# A nanobody against an acyl carrier protein

The target is an acyl carrier protein from Hymenobacteraceae.

Target sequence: MYDVSSLVRFELARLISKRRQKDLSQVLYSSSFSQLELGLVDVIDLLFEIEQQYFIHVPDKYLVHSLEDVVSLICGNSAPEPFSYQSSAAGKALCF

Starting nanobody, numbered sequentially along the chain: QVQLQESGGGLVQAGDSLRLSCTTSGSGFVILVMGWFRQAPGEEREFGASITLLGSTLYADSVKGRFTISRDNAKNTVYLQMNSLKAEDTAVYYCAAAVILLPGGRRRANYWGQGTQVTVSS

Modelled complex:
Amino acid sequence: MYDVSSLVRFELARLISKRRQKDLSQVLYSSSFSQLELGLVDVIDLLFEIEQQYFIHVPDKYLVHSLEDVVSLICGNSAPEPFSYQSSAAGKALCF
Amino acid sequence: QVQLQESGGGLVQAGDSLRLSCTTSGSGFVILVMGWFRQAPGEEREFGASITLLGSTLYADSVKGRFTISRDNAKNTVYLQMNSLKAEDTAVYYCAAAVILLPGGRRRANYWGQGTQVTVSS
């Protein structure tokens, strides 16, 4: 089961994998950019590209530490989520 | 605001192909995901296919290998190419979009088209 946030997360993981030559599974399962050995400059460069692709603004780029942080910046914040969040009703491949 | 208009539905015979189109109009948004859903009489609306902003696709098992979703950004249009149609594909097909509202982002909204009838006779 997939929702919009998980599709965006997967899409961003593919972008990071391509731009930084990291294995896609490493990107998906890492809890932080530092686990991917991405330094501050690397992360800021990625965030500039993401801003251009999604037409968003990311203030205080130095505060963005994980793929989950980026997904939240794009898709919006909701009530605090559990670590294994699924946002939509069961039974469908994609829920809006 | 966002408006979605489907076209391309109709009556075809089993084994035929049909292409649906969904044209997006309006301003002040970015589309994160476009998708096609369908609803047969007496059934719940079910997922068919989706395509993301950067081109990733997802298909329901029932249509995988037969349907192809694609996008033409110049025309603000998403297509559903439906091949090898079966009677069980008979349904109203709905286009849907999940967007972020501009300016500022972080605000999501969902929009649905009016639907287009696809009927597959045997």

All structures here, and all gains, losses and ties in binding, are computed rather than measured.

## CDR2 and CDR3 contacts

The first design combines L58E and R106I. Binder L58 rests on target Y2, and binder R106 on target L73 and G76. Introducing the pair sharply decreases predicted affinity. No reliable pose emerges, so the new contacts are unknown. A carboxylate may be a poor partner for the target's aromatic ring, but the two effects cannot be separated. The starting nanobody remains the template, the best design so far.

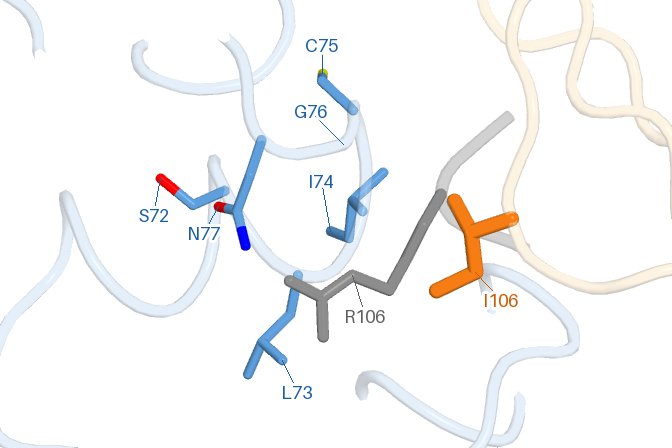
R106I laid onto the earlier pose near target L73 and G76, with the old side chain gray, the new one orange and target residues blue. The close-ups each come from a single predicted structure, whose polar contacts are dashed; only those that persist from model to model count as bonds in the text.

Next is R108Q, replacing a CDR3 arginine that lies against target V4 and C75. For this variant, the predicted strength of binding grows. Glutamine keeps V4, and the pose shifts: binder I100 reaches target C75, while binder F47 and A96 trade partners, landing on target F96 and L94 respectively. The gain may come from this resettling more than from glutamine's own contacts. R108Q enters the template.

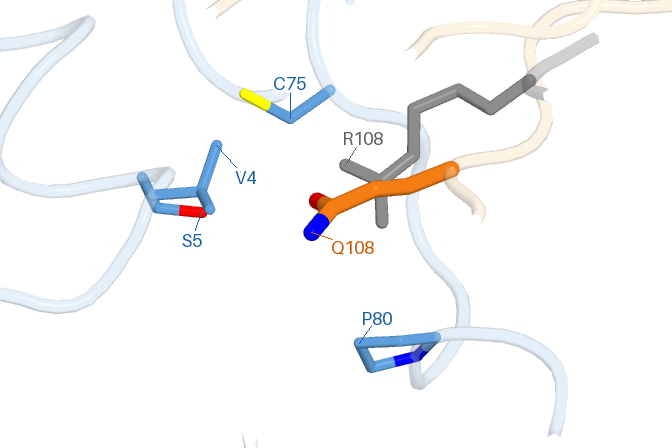
R108Q beside target V4, S5, C75 and P80.

S56D and N110G replace a CDR2 serine hydrogen-bonded to target R14 and a CDR3 asparagine touching target L94. The double replacement severely compromises predicted affinity, leaving no dependable pose. Aspartate could pair with R14, but target E11 is also close and may repel it, while glycine gives up a side chain. Neither is kept.

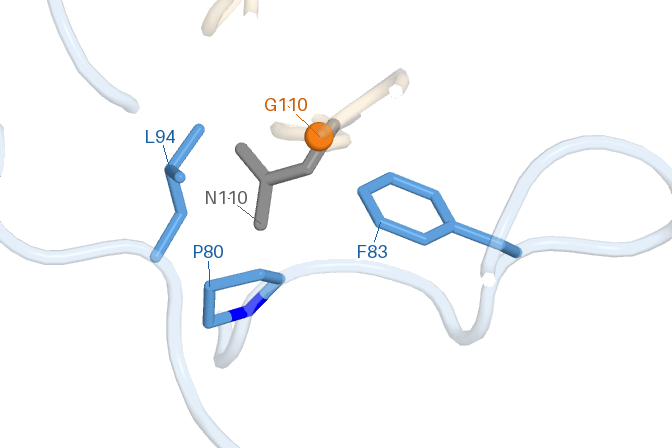
N110G laid onto the earlier pose near target P80, F83 and L94.

## CDR1 and its neighbors

The next design carries V30L, A98L and L102I. Binder V30 contacts target F55, which binder L102 only grazes, and binder A98 sits on target V4. Applied to the template, the trio strongly disfavors binding in the prediction. The complex cannot be placed with confidence. Larger side chains at 30 and 98 might crowd the interface, though no single replacement can be blamed.

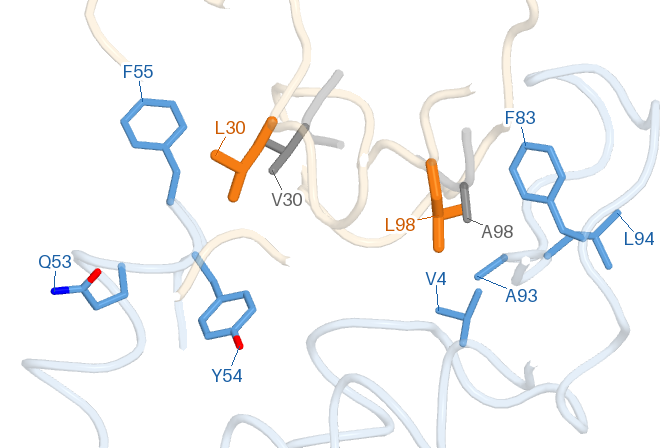
A98L and V30L with target residues including V4, Y54 and F55.

L32F, V33L and R106Y come together. Binder L32 nestles among target V4, V8, Y54 and I74, and binder V33 touches target L7 and F96. Binder R106 lies on target I56 and L73, hydrogen-bonding to the L73 backbone. This variant may well bind far less tightly than the template, by the prediction, and has no trustworthy pose. Added bulk in the hydrophobic pocket and the loss of arginine's hydrogen bond are both plausible causes.

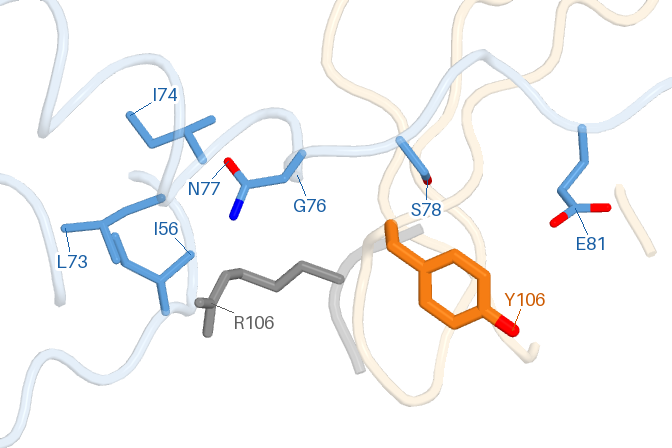
R106Y laid onto the earlier pose near target I56, L73 and I74.

G35Y and S56Y replace a CDR1 glycine that just brushes target F96 and the serine bonded to target R14. The variant is predicted to leave the binder better able to bind. In a shifted pose, binder Y35 hydrogen-bonds to the backbone of target Y2 and packs against target Y2, L7 and F83. Binder Y56 spreads over target L7, F10, E11 and R14, and framework residues F37 and F47 move onto target Y2. The rings probably cover surface that the small residues left open. Both join the template.

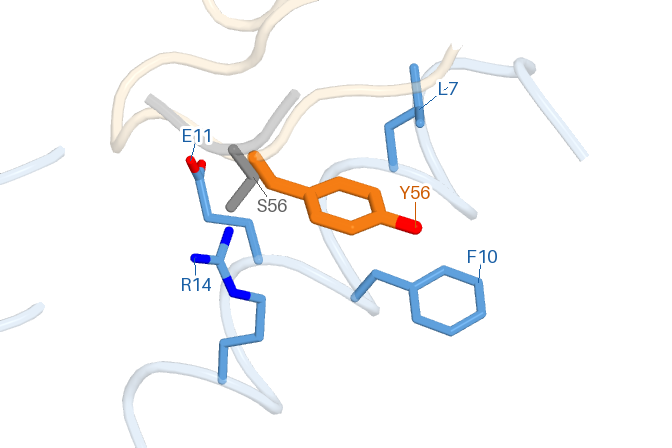
S56Y against target L7, F10, E11 and R14.

## The CDR3 loop

Q108R restores the original arginine, accompanied by N110T. Binder Q108 touches target V4 and P80, while binder N110 contacts target F83 and hydrogen-bonds to the backbone of target E81. Introducing these two greatly decreases predicted affinity. Without a credible pose the cause is unclear, and the template stands.

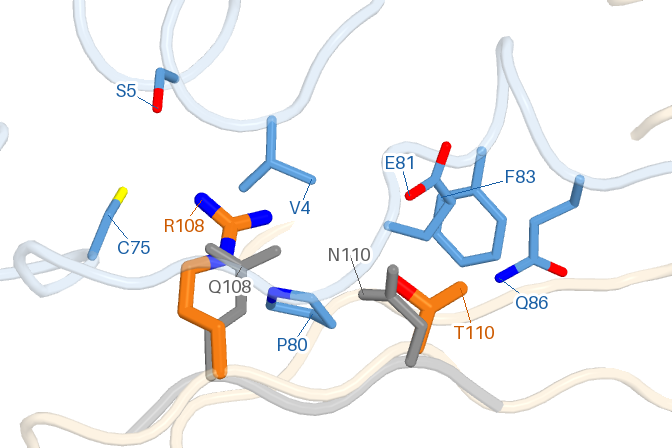
Q108R and N110T laid onto the earlier pose near target V4, P80, E81 and F83.

The following design repeats Q108R and N110T and adds P103G, at a binder proline with no steady target contact. For this variant, the modelled strength of binding grows beyond the template's. The pose shifts: binder R108 hydrogen-bonds to the backbone of target C75 and lies on target F96, and binder T110 meets target L94. Binder A98 gains target F96, I100 gains target C75, and R106 bonds to the backbone of target F55.

G103 makes no steady contact either, yet it is the only difference from the previous design. Glycine presumably lets the loop adopt a shape that proline restricts. Whether it would help without the other two is untested, and all three are carried forward.

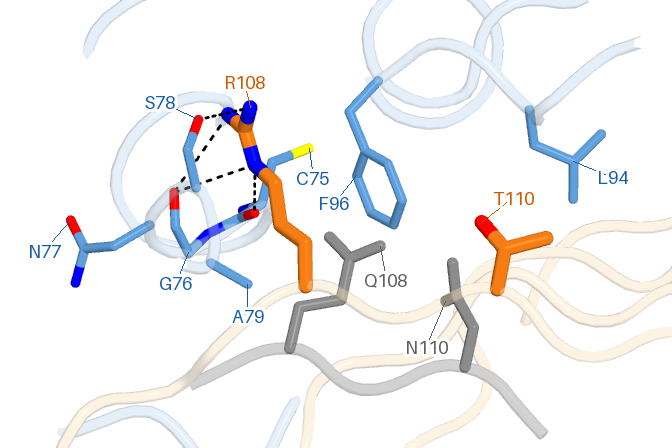
Q108R and N110T near target C75, L94 and F96.

## Around target V4 and Y54

V30M and A98G alter the binder valine on target F55 and the alanine on target V4 and F96. The pair heavily compromises predicted affinity. Methionine adds target Y54, but glycine scarcely reaches V4. As the pose shifts, binder F37 loses target Y2 and binder Y56 loses target L7. The missing methyl group may matter, although it is not tested alone.

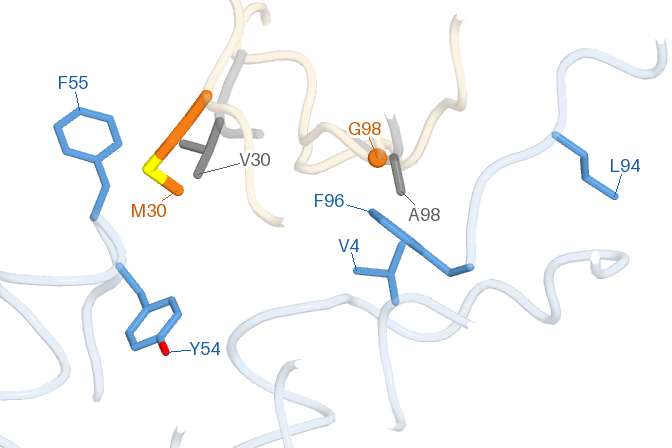
V30M and A98G with target V4, Y54, F55, L94 and F96.

L32S is paired with L53M. Binder L32 now contacts target V4, V8, Y54, I74 and C75, and binder L53 leans on target Y54. Applied to the template, these replacements are computed to disfavor binding strongly, and no convincing pose forms. Serine is probably too small and polar for the pocket, though methionine may contribute.

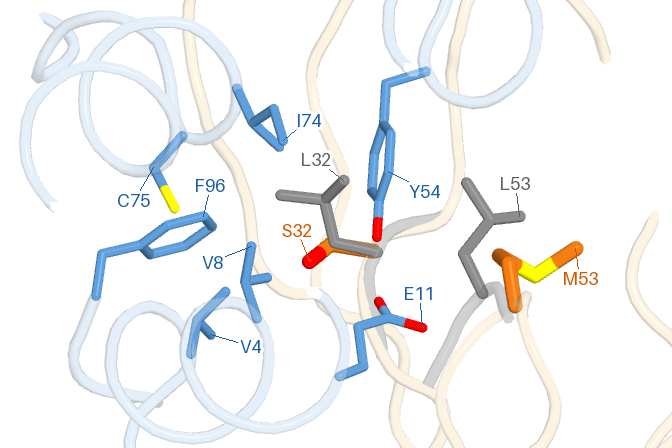
L32S and L53M laid onto the earlier pose near target V4, V8, Y54 and I74.

L32N changes only that same pocket leucine. Taken alone, it may well bind much less tightly than the template, according to the model. Again the pose is unresolved. Asparagine is close to leucine in size, which suggests that the pocket needs a nonpolar occupant.

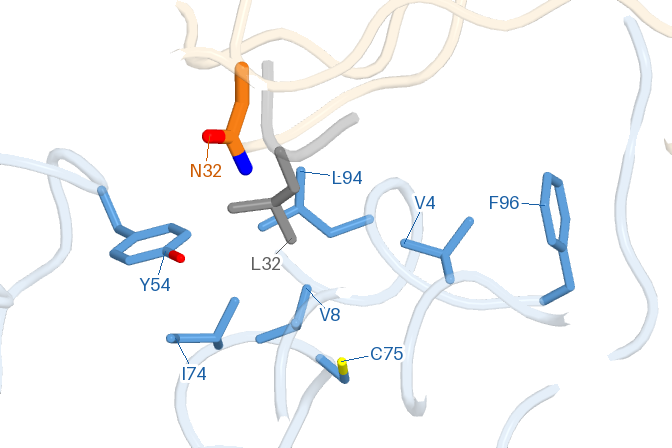
L32N amid target V4, V8, Y54, I74 and C75.

## Around target Y2, L7 and R14

Y56S reverts the binder tyrosine covering target L7, F10, E11 and R14. This is predicted to leave the binder far less able to bind. Serine regains its hydrogen bond to R14 in a shifted pose, but that apparently cannot replace the ring's broad packing. Y56 stays, now with evidence of its own.

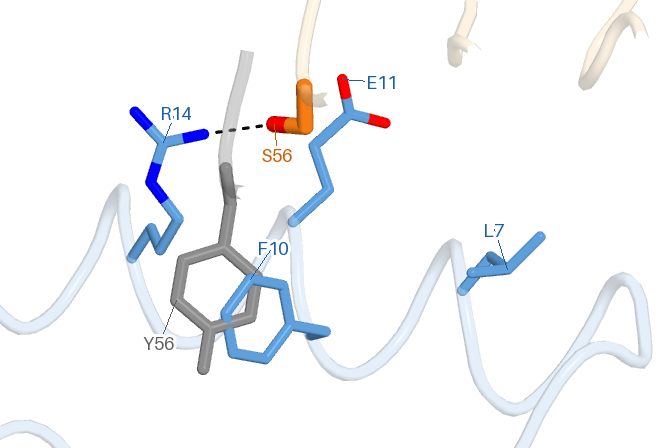
Y56S beside target L7, F10, E11 and R14.

Y35M, R106I and T110N form the next design. Binder Y35 bonds to the target Y2 backbone and touches target Y2, L7 and L94. Binder R106 bonds to the backbone of target F55 and I74 and rests on target I56, while binder T110 touches target L94. Introducing all three decreases predicted affinity by a wide margin. Methionine reaches only target F83, isoleucine keeps only I56, and asparagine contacts L94 and F96. The pose moves, and binder L32 loses target V4. The lost hydrogen bonds at 35 and 106 are a likely cost, despite new ones elsewhere.

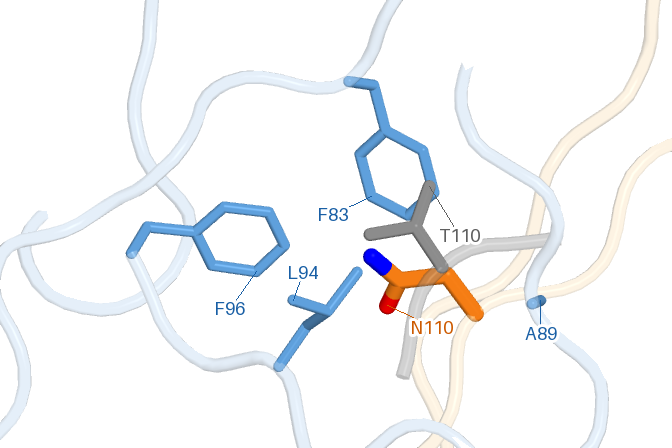
T110N near target F83, A89, L94 and F96.

L58F and T110N replace the binder leucine on target Y2 and L7 and the threonine on target L94. For this variant, the predicted strength of binding shrinks. Phenylalanine touches target M1, L7 and F10 but leaves Y2, and asparagine moves to target P80, F83 and the E81 backbone. Binder T52 and Y56 both lose target L7, so the larger ring may be displacing its neighbors.

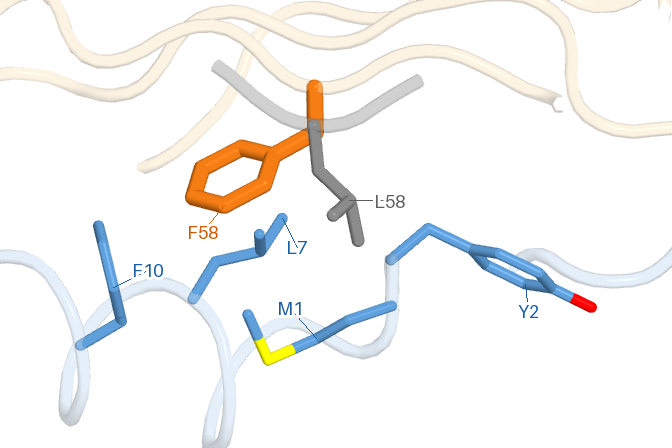
L58F beside target M1, Y2, L7 and F10.

L32I and Y56S change the leucine in the pocket by target V4 and I74 and the tyrosine over target L7 through R14. The combination badly compromises modelled affinity. In the altered pose, isoleucine only skims target V4, V8 and I74, and serine touches just target E11. Its branching may make isoleucine a poor fit, but Y56S alone already causes a large predicted loss.

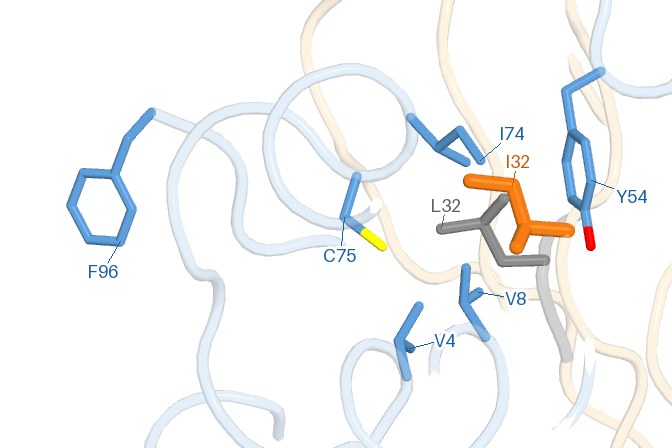
L32I among target V4, V8, Y54 and I74.

L58F now appears alone, again replacing the leucine on target Y2 and L7. Applied to the template, it strongly disfavors predicted binding. The ring takes the same partners as before, and binder T52 and Y56 again lose target L7, supporting the idea of crowding. The milder loss alongside T110N may reflect that design's extra contacts around target F83.

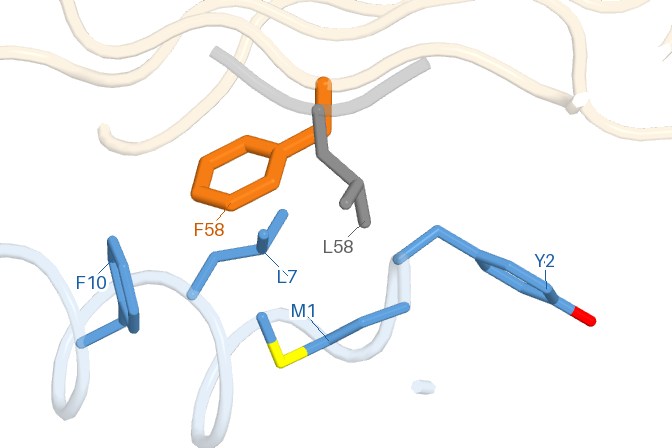
L58F as a single replacement, near target M1, Y2, L7 and F10.

## Around target C75

R108Y replaces the binder arginine that bonds to the target C75 backbone and rests on target F96. Taken alone, this variant may well bind far less tightly than the template, in the prediction. Tyrosine bonds to the backbone of target I74 and C75 and packs against both, as well as target C95. However, the pose shifts, separating binder A98 from target F96 and binder I100 from target C75. The rigid ring seems to make its contacts at the loop's expense.

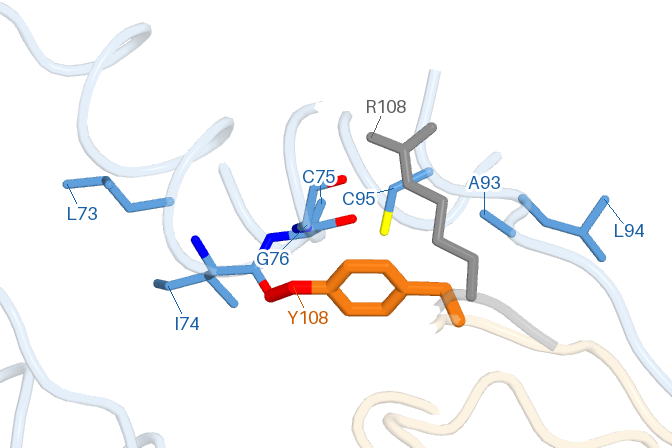
R108Y, with the old binder laid onto the new pose, near target I74, C75 and C95.

## What the target wants

The best design overall is the one that introduced P103G. It differs from the start by G35Y, S56Y, P103G and N110T, with R108 restored. Its predicted binding is far better than the start's, and its interface is modelled with confidence.

Final sequence: QVQLQESGGGLVQAGDSLRLSCTTSGSGFVILVMYWFRQAPGEEREFGASITLLGYTLYADSVKGRFTISRDNAKNTVYLQMNSLKAEDTAVYYCAAAVILLGGGRRRATYWGQGTQVTVSS

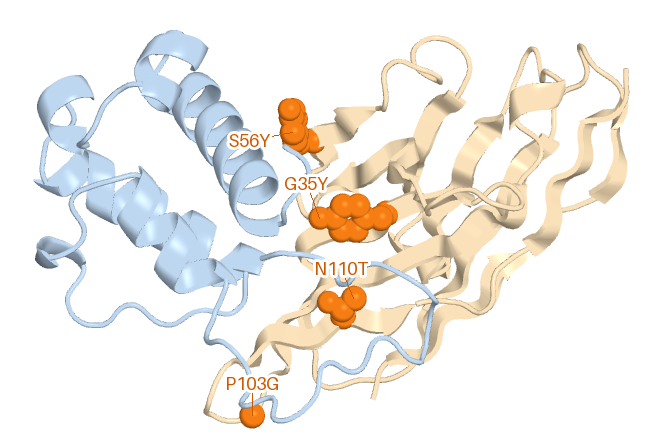
The whole final complex, target pale blue and binder pale orange, with side chains that differ from the start as orange spheres.

The predictions favor leucine at binder 32, in the hydrophobic pocket of target V4, V8, Y54, I74 and C75. They favor tyrosine at binder 56 across target L7, F10, E11 and R14, with leucine beside it at 58. Tyrosine at binder 35 offers packing and a backbone hydrogen bond at target Y2, though it is never tested alone. Binder T52 and L54, never varied, hydrogen-bond to target E11.

In CDR3, the favored arrangement has arginines at 106 and 108 bonding to the target backbone at F55, I74 and C75, alanine at 98 and threonine at 110. The R108 and T110 pairing appears to depend on a flexible glycine at 103.

The predictions argue against polar residues at binder 32, serine at 56, phenylalanine at 58 and tyrosine at 108. Extra contacts from one side chain are a poor guide when its neighbors lose theirs.